An aspartate in a loop, next to an exposed strand edge, marks the binding site on this FHA domain-containing protein from Streptomyces. The binder is a nanobody, numbered sequentially along its chain. All structures and binding changes here come from prediction, not experiment.

Target: MLLICSDPCLELSHGPGAPLTLGRHPDWAPDTAAVFADRPKVSRRHVSITVEPDGRAWAEEPPEGSHNGTFINGAKLMPGVRTPLRDDDQLRLGLRISITVRLYGPGTGAS

Starting binder: DVQLQASGGGSVQAGGSLRLSCVASQNISDARWAGWYRQVPGSQRERVALITRQVKYYAGSVEGRFTISRDNAKNSIYLQMNNLKPEDSAVYYCRAEWDSSYWGQGTQVTVSS

Predicted starting complex, target first:
């Protein structure tokens, strides 16, 4: 699975296994904390992305939720509830960080 | 103390390419993130690119022209800079964070028109 954002310009690749955690907390979200350091409207623990061995993908906010919300195609996620991610979905963190979901992309090797 | 040794700077004409290297004295695979910054005299250092285990980030001004990479076996990070422009001229610094963050010494990149 690829996650692509043009502002900030970033590319994330994620496969089956442990969740990819998005946020500003250096221990909870080690892969994005430095990238989002100048984006204070991203929560410290914003949202987790999971990919199952069969290729199904999910987004889930922590039980406390995020300050500015997580949205899939404009629909706000309910904190603590897994929501399916589909190919070409727009995952938005707060107001300004829009991420395109690509379930089939370079570097995953899985479908 | 962690040391970061940057190299690969030089002078090139616009449209040219350079590859920067940064060797760490500590295991780079254990770093929370590593990256490249640049500074023009009289300005603040700006973030150019970062890499983690799962993320690559680029400043908008270098998107599509620069590629960050990491080689854990050589304990190094790289910045491949293609289609260089005069505005890319700066001192480039590598930076990485374990428990604390550390800066490398700069390497000068000069792009002439």
């Amino acid at each position: 699975m690829l996650l692509i954002c043009s502002d900030p310009c970033l590319e994330l690749s994620h496969g089956p296994g442990a969740p990819l955690t998005l946020g500003r907390h250096p221990d909870w979200a080690p892969d994005t904390a430095a990238v989002f350091a100048d984006r204070p409207k991203v929560s410290r623990r914003h949202v987790s992305i999971t990919v199952e061995p069969d290729g199904r993908a999910w987004a889930e906010e922590p039980p406390e939720g995020s300050h500015n919300g997580t949205f899939i195609n404009g629909a706000k996620l309910m904190p603590g509830v897994r929501t399916p991610l589909r190919d070409d979905d727009q995952l938005r963190l707060g107001l300004r960080i829009s991420i395109t979901v690509r379930l089939y992309g370079p570097g995953t090797g899985a479908s | 103390d962690v040391q970061l040794q940057a190299s690969g700077g030089g002078s090139v004409q616009a449209g040219g390419s350079l590859r920067l290297s940064c060797v760490a004295s500590q295991n780079i695979s254990d770093a929370r993130w590593a990256g490249w910054y640049r500074q023009v005299p009289g300005s603040q250092r700006e973030r150019v690119a970062l890499i983690t285990r799962q993320v690559k980030y680029y400043a908008g001004s270098v998107e599509g022209r620069f590629t960050i990479s990491r080689d854990n076996a050589k304990n190094s990070i790289y910045l491949q800079m293609n289609n260089l422009k005069p505005e890319d001229s700066a001192v480039y610094y590598c930076r990485a964070e374990w428990d604390s963050s550390y800066w490398g010494q700069g390497t000068q990149v000069t792009v002439s028109s």

The binder's CDR2 pairs backbone to backbone with target Cys9, Glu11 and Ser13 and meets that aspartate, Asp31. CDR1 reaches target Asp27 and Ala34. Changes are always to the binder, and the residues contacted are the target's.

## Step 1: Gln54Arg

In CDR2, Gln54 pairs with the Ser13 backbone, hydrogen-bonds to His14 and Asp31, and lies against Leu20. In the model, Gln54Arg appears to improve binding, and it is carried forward. Arginine adds a salt bridge to Asp31 and a hydrogen bond to the Pro19 backbone, so its charge and reach probably suit this acidic spot.

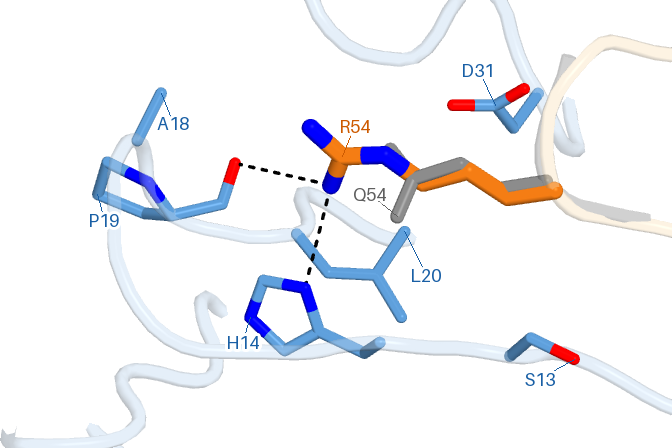
Gln54Arg near target Ser13, His14, Pro19 and Asp31, with the old side chain gray, the new one orange and target residues blue. In every panel, a dashed line is a polar contact in that particular model; the text counts only contacts that most of the models share.

## Step 2: Arg54His/Val55Phe/Tyr57Arg/Tyr58Val

Arg54 bridges to Asp31, Val55 rests on Leu12 and Asp31, Tyr57 covers Pro8 and Val35, and Tyr58 pairs with Cys9. Relative to the running best, these changes greatly weaken the predicted association. No reliable pose emerges; lost charge at 54 or added bulk at 55 could contribute.

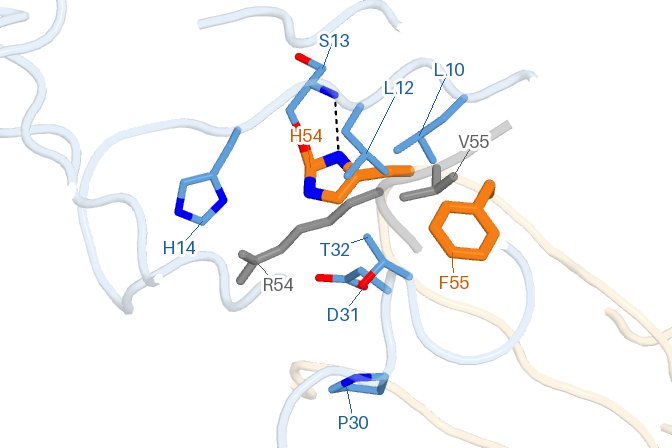
Arg54His/Val55Phe near target Leu12, His14 and Asp31.

## Step 3: Arg32Lys/Tyr57Ala/Glu97Tyr/Asp99Asn

CDR1's Arg32 forms a salt bridge with Asp27, Tyr57 touches Pro8 and Val35, and CDR3's Glu97 and Asp99 make no lasting contact. This combination strongly disfavors modelled binding. The binder's placement becomes uncertain, and no single change can be blamed.

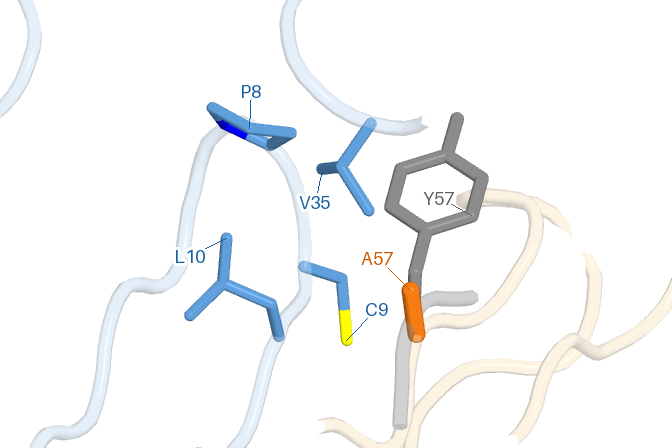
Tyr57Ala near target Pro8 and Val35.

## Step 4: Leu50Val/Thr52Val/Arg54His/Tyr57Val

Leu50 leans on Ala34, Thr52 and Arg54 both bond to Asp31, and Tyr57 meets Pro8 and Val35. In this variant, predicted binding is far weaker than in the running best. The model finds no dependable pose, perhaps because valine lacks threonine's hydroxyl and histidine is shorter than arginine and mostly uncharged.

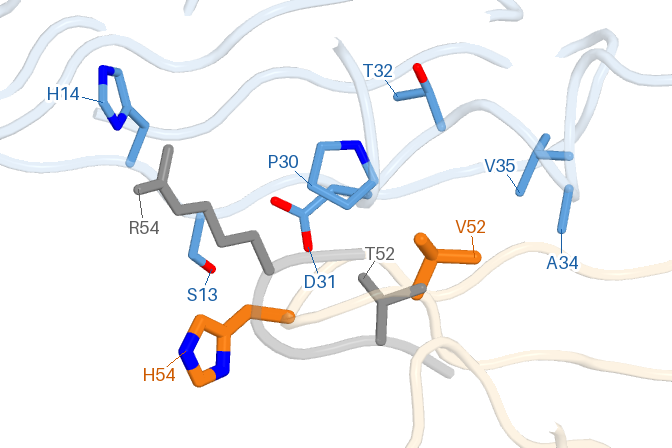
Arg54His/Thr52Val laid onto the earlier pose, near target His14 and Asp31.

## Step 5: Arg53Leu/Lys56Arg/Tyr57Glu/Tyr58Val

Arg53 grazes Asp31, Lys56 and Tyr58 pair with the Glu11 and Cys9 backbones, and Tyr57 lies on Pro8 and Val35. It would seem that these changes leave computed affinity higher, and all are kept. The pairing survives, Glu57 rests on Leu10 and Val35, and Arg54 gains Leu12 but releases Pro19. Framework Arg47 loses its bonds to Val35 and Asp38. These contacts do not clearly explain the gain.

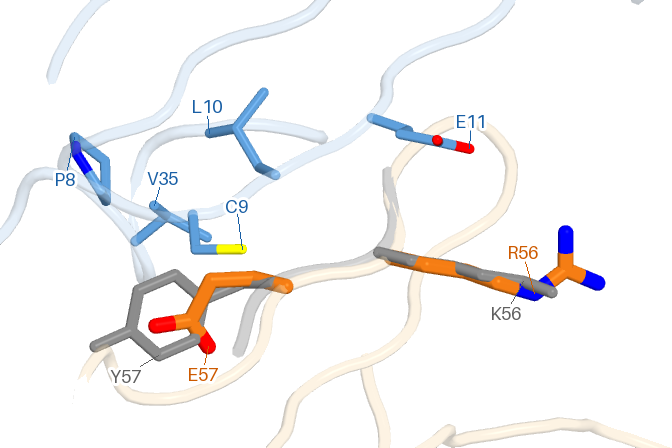
Tyr57Glu/Lys56Arg near target Leu10, Glu11 and Val35.

## Step 6: Arg32Leu/Arg56Tyr

Arg32 bonds to the Pro26 backbone and to Asp27, while Arg56 pairs with Glu11. Arg32Leu/Arg56Tyr appears to impair predicted binding severely, leaving no trustworthy pose. Each change removes a positive charge near a target acid, which may be the cause.

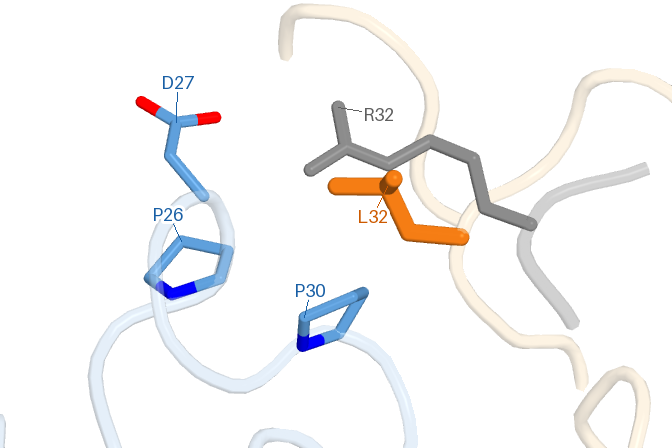
Arg32Leu near target Pro26 and Asp27.

## Step 7: Leu50Tyr

Leu50, in CDR2, only brushes Ala34 and Val35. Relative to the running best, Leu50Tyr sharply weakens the modelled association. The complex no longer takes a clear shape, suggesting too little room for a ring beside the target's short helix.

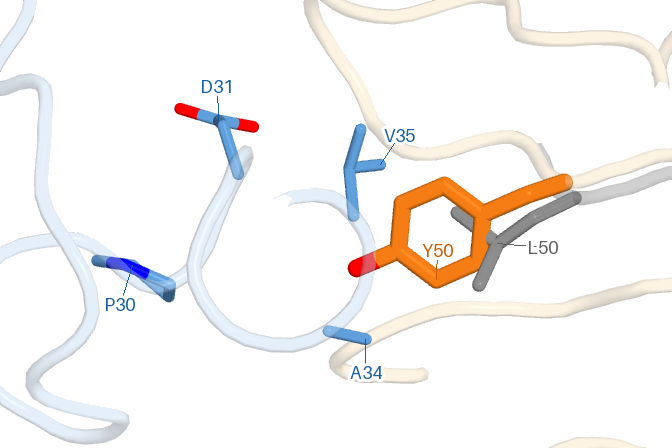
Leu50Tyr near target Ala34 and Val35.

## Step 8: Arg32Tyr/Trp33Tyr/Thr52Pro/Val55His

Arg32 holds Pro26 and Asp27, Trp33 skims Ala34, Thr52 hydrogen-bonds to Asp31, and Val55 sits on Leu12 and Asp31. This set within the binding loops heavily disfavors predicted binding. The pose is unresolved, plausibly because the charge facing Asp27 and the hydroxyl facing Asp31 go together.

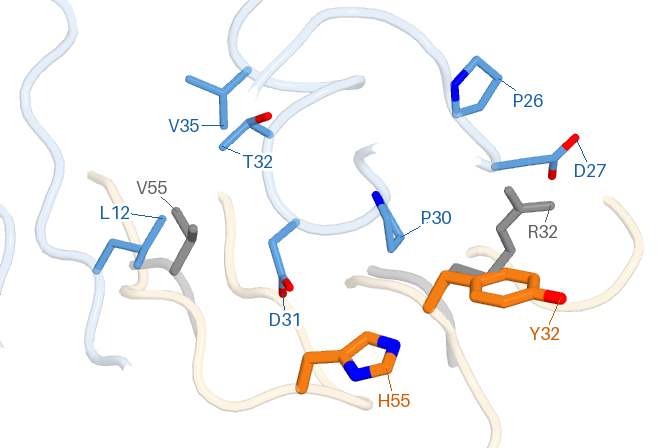
Val55His/Arg32Tyr laid onto the earlier pose, near target Leu12, Asp27 and Asp31.

## Step 9: Val55Ile/Glu57Leu

Val55 contacts Leu12 and Asp31, and Glu57 contacts Leu10 and Val35. In the Val55Ile/Glu57Leu variant, the computed bond with the target is much weaker than in the running best. No convincing pose remains despite the nonpolar neighbors. Isoleucine may crowd position 55, or the glutamate may matter.

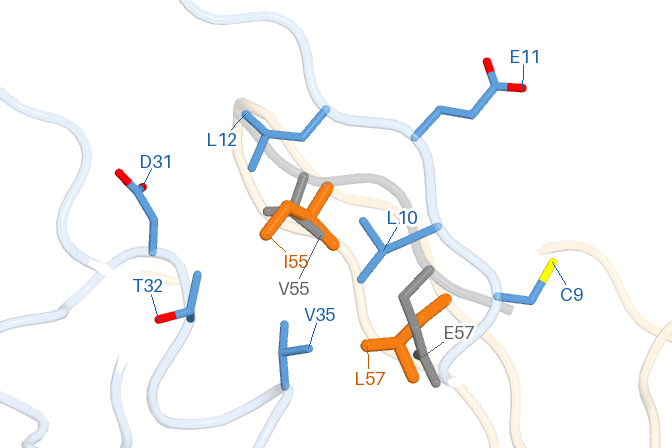
Val55Ile/Glu57Leu near target Leu10, Leu12 and Val35.

## Step 10: Val55Asn/Val58Met

Val55 lies against Leu12 and Asp31, while Val58 pairs with and touches Cys9. It would seem that Val55Asn/Val58Met leaves predicted affinity far lower. The model cannot place the binder reliably. A polar amide may sit poorly against Leu12, though methionine's part is unknown.

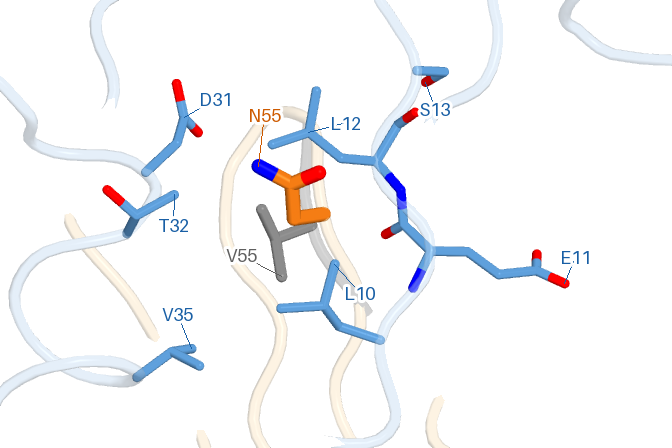
Val55Asn laid onto the earlier pose, near target Leu12 and Asp31.

## Step 11: Val55Ala/Ser100Gly

Val55 meets Leu12 and Asp31, and CDR3's Ser100 has no persistent contact. Val55Ala/Ser100Gly appears to improve modelled binding greatly, and becomes the running best. Ala55 keeps valine's partners, and Gly100 stays clear of the target. Arg54 regains Pro19 but loses Leu12 and its Asp31 salt bridge, and Glu57 leaves Leu10. A smaller residue at 55 may let the strands settle together, although neither change is tested alone.

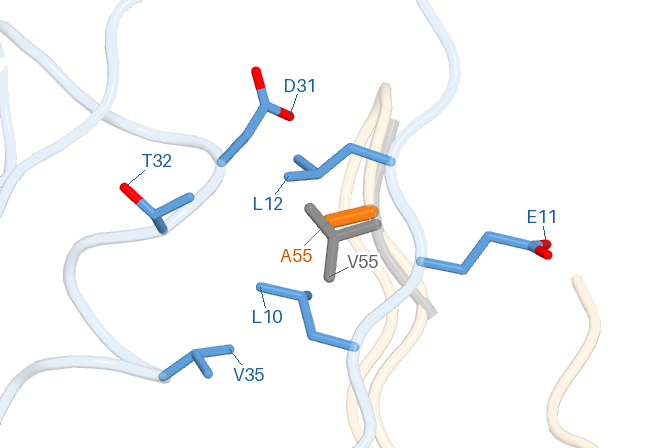
Val55Ala near target Leu12 and Asp31.

## Step 12: Thr52Pro/Ala55Gln

Thr52 hydrogen-bonds to Asp31, and Ala55 nestles against Leu12 and Asp31. Relative to the running best, this pair drastically weakens the predicted association, with no settled pose. Proline removes the hydroxyl and constrains the backbone, while glutamine may be too large.

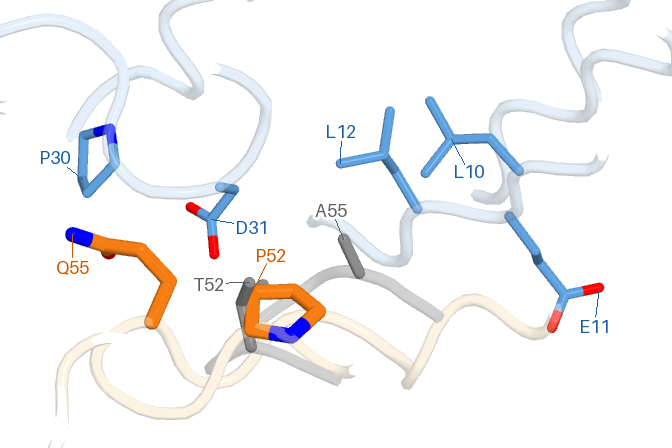
Ala55Gln/Thr52Pro laid onto the earlier pose, near target Leu12 and Asp31.

## Step 13: Arg56Lys

Arg56 pairs with Glu11 through its backbone. Arg56Lys has an essentially neutral influence on computed binding, and arginine stays. Lysine keeps both the pairing and the charge, which likely makes the two interchangeable.

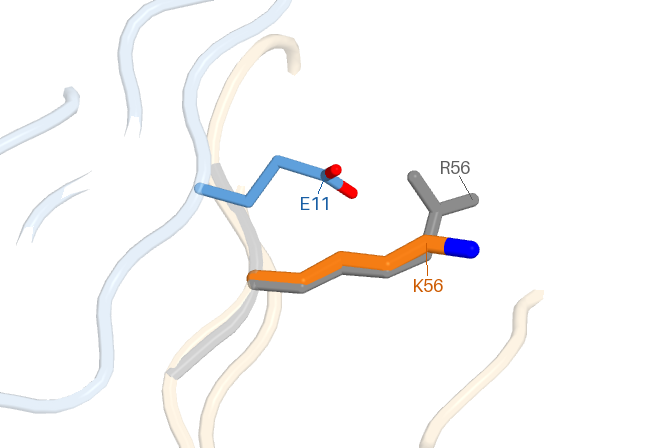
Arg56Lys beside target Glu11.

## Step 14: Leu53Arg/Ala55Val/Glu57Ala/Val58Tyr

Leu53 hardly reaches Asp31, Ala55 touches Leu12 and Asp31, Glu57 rests on Val35, and Val58 pairs with Cys9. In this variant, predicted binding is much weaker than in the running best. Yet contacts are added: Arg53 and Arg54 form new bonds with Asp31, Ala57 reaches Leu10, Tyr58 leans on Cys9, and Arg47 bonds to Ala34. Arg54 loses Pro19. The contacts explain little, but valine's return fits the idea that position 55 is cramped.

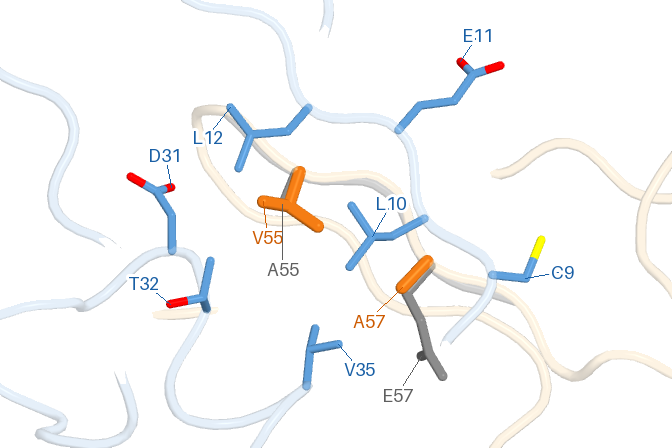
Ala55Val/Glu57Ala near target Leu10, Leu12 and Val35.

## Step 15: Arg32Gln/Leu50Met/Leu53Tyr/Arg56Tyr

Arg32 engages Pro26 and Asp27, Leu50 lightly touches Ala34 and Val35, Leu53 grazes Asp31, and Arg56 pairs with Glu11. It would seem that these changes leave expected affinity far lower. No credible pose results, and losing both arginines is one possible reason.

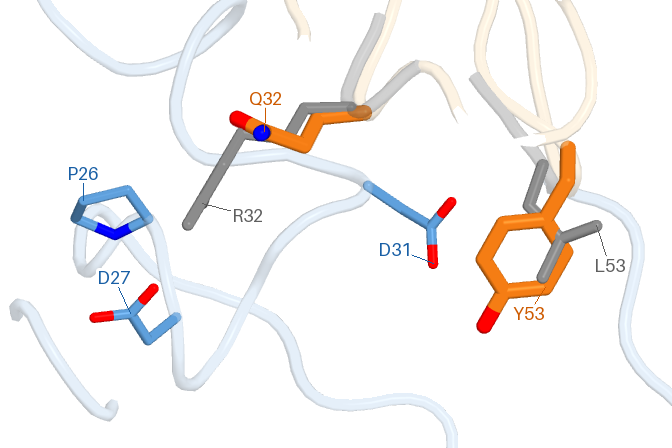
Arg32Gln/Leu53Tyr laid onto the earlier pose, near target Pro26, Asp27 and Asp31.

## Step 16: Arg32Met

Arg32 hydrogen-bonds to the Pro26 backbone and forms a salt bridge with Asp27. Arg32Met appears to impair predicted binding and is not kept. Methionine merely brushes Pro26 and Pro30, while Arg47 gains a bond to the Ala34 backbone. Arginine's charged tip, more than its length, probably does the work.

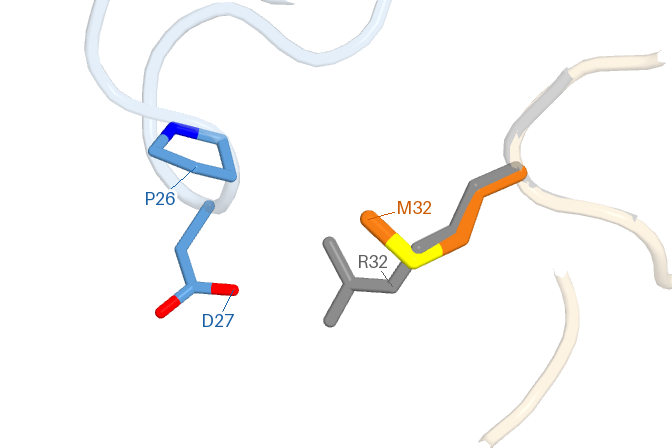
Arg32Met near target Pro26 and Asp27.

## What the target wants

The best design comes from step 11 and carries Arg53Leu/Gln54Arg/Val55Ala/Lys56Arg/Tyr57Glu/Tyr58Val/Ser100Gly. Its interface is confidently modelled, and it is predicted to bind far better than the start.

Final binder: DVQLQASGGGSVQAGGSLRLSCVASQNISDARWAGWYRQVPGSQRERVALITLRAREVAGSVEGRFTISRDNAKNSIYLQMNNLKPEDSAVYYCRAEWDGSYWGQGTQVTVSS

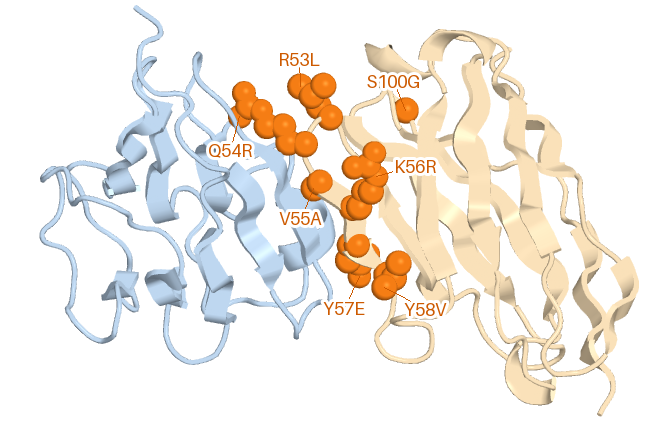
The final complex, with the target pale blue, the binder pale orange and side chains that differ from the start as orange spheres.

The predictions favor a CDR2 that extends the target's sheet, with binder positions 54, 56 and 58 pairing with target Ser13, Glu11 and Cys9. Single changes support arginine at 54, beside Pro19 and Asp31, and at 32, facing Pro26 and Asp27. Either arginine or lysine serves at 56.

Combined changes suggest, less firmly, a small residue such as alanine at 55 against Leu12, and threonine's hydroxyl at 52 for Asp31. Binder Trp33, Glu57 and Glu63 complete the interface on target Ala34, Val35 and Cys9, respectively.

The predictions disfavor tyrosine at 50 and an uncharged residue at 32, and probably also bulk at 55 and proline at 52. Extra contacts alone do not ensure better predicted binding.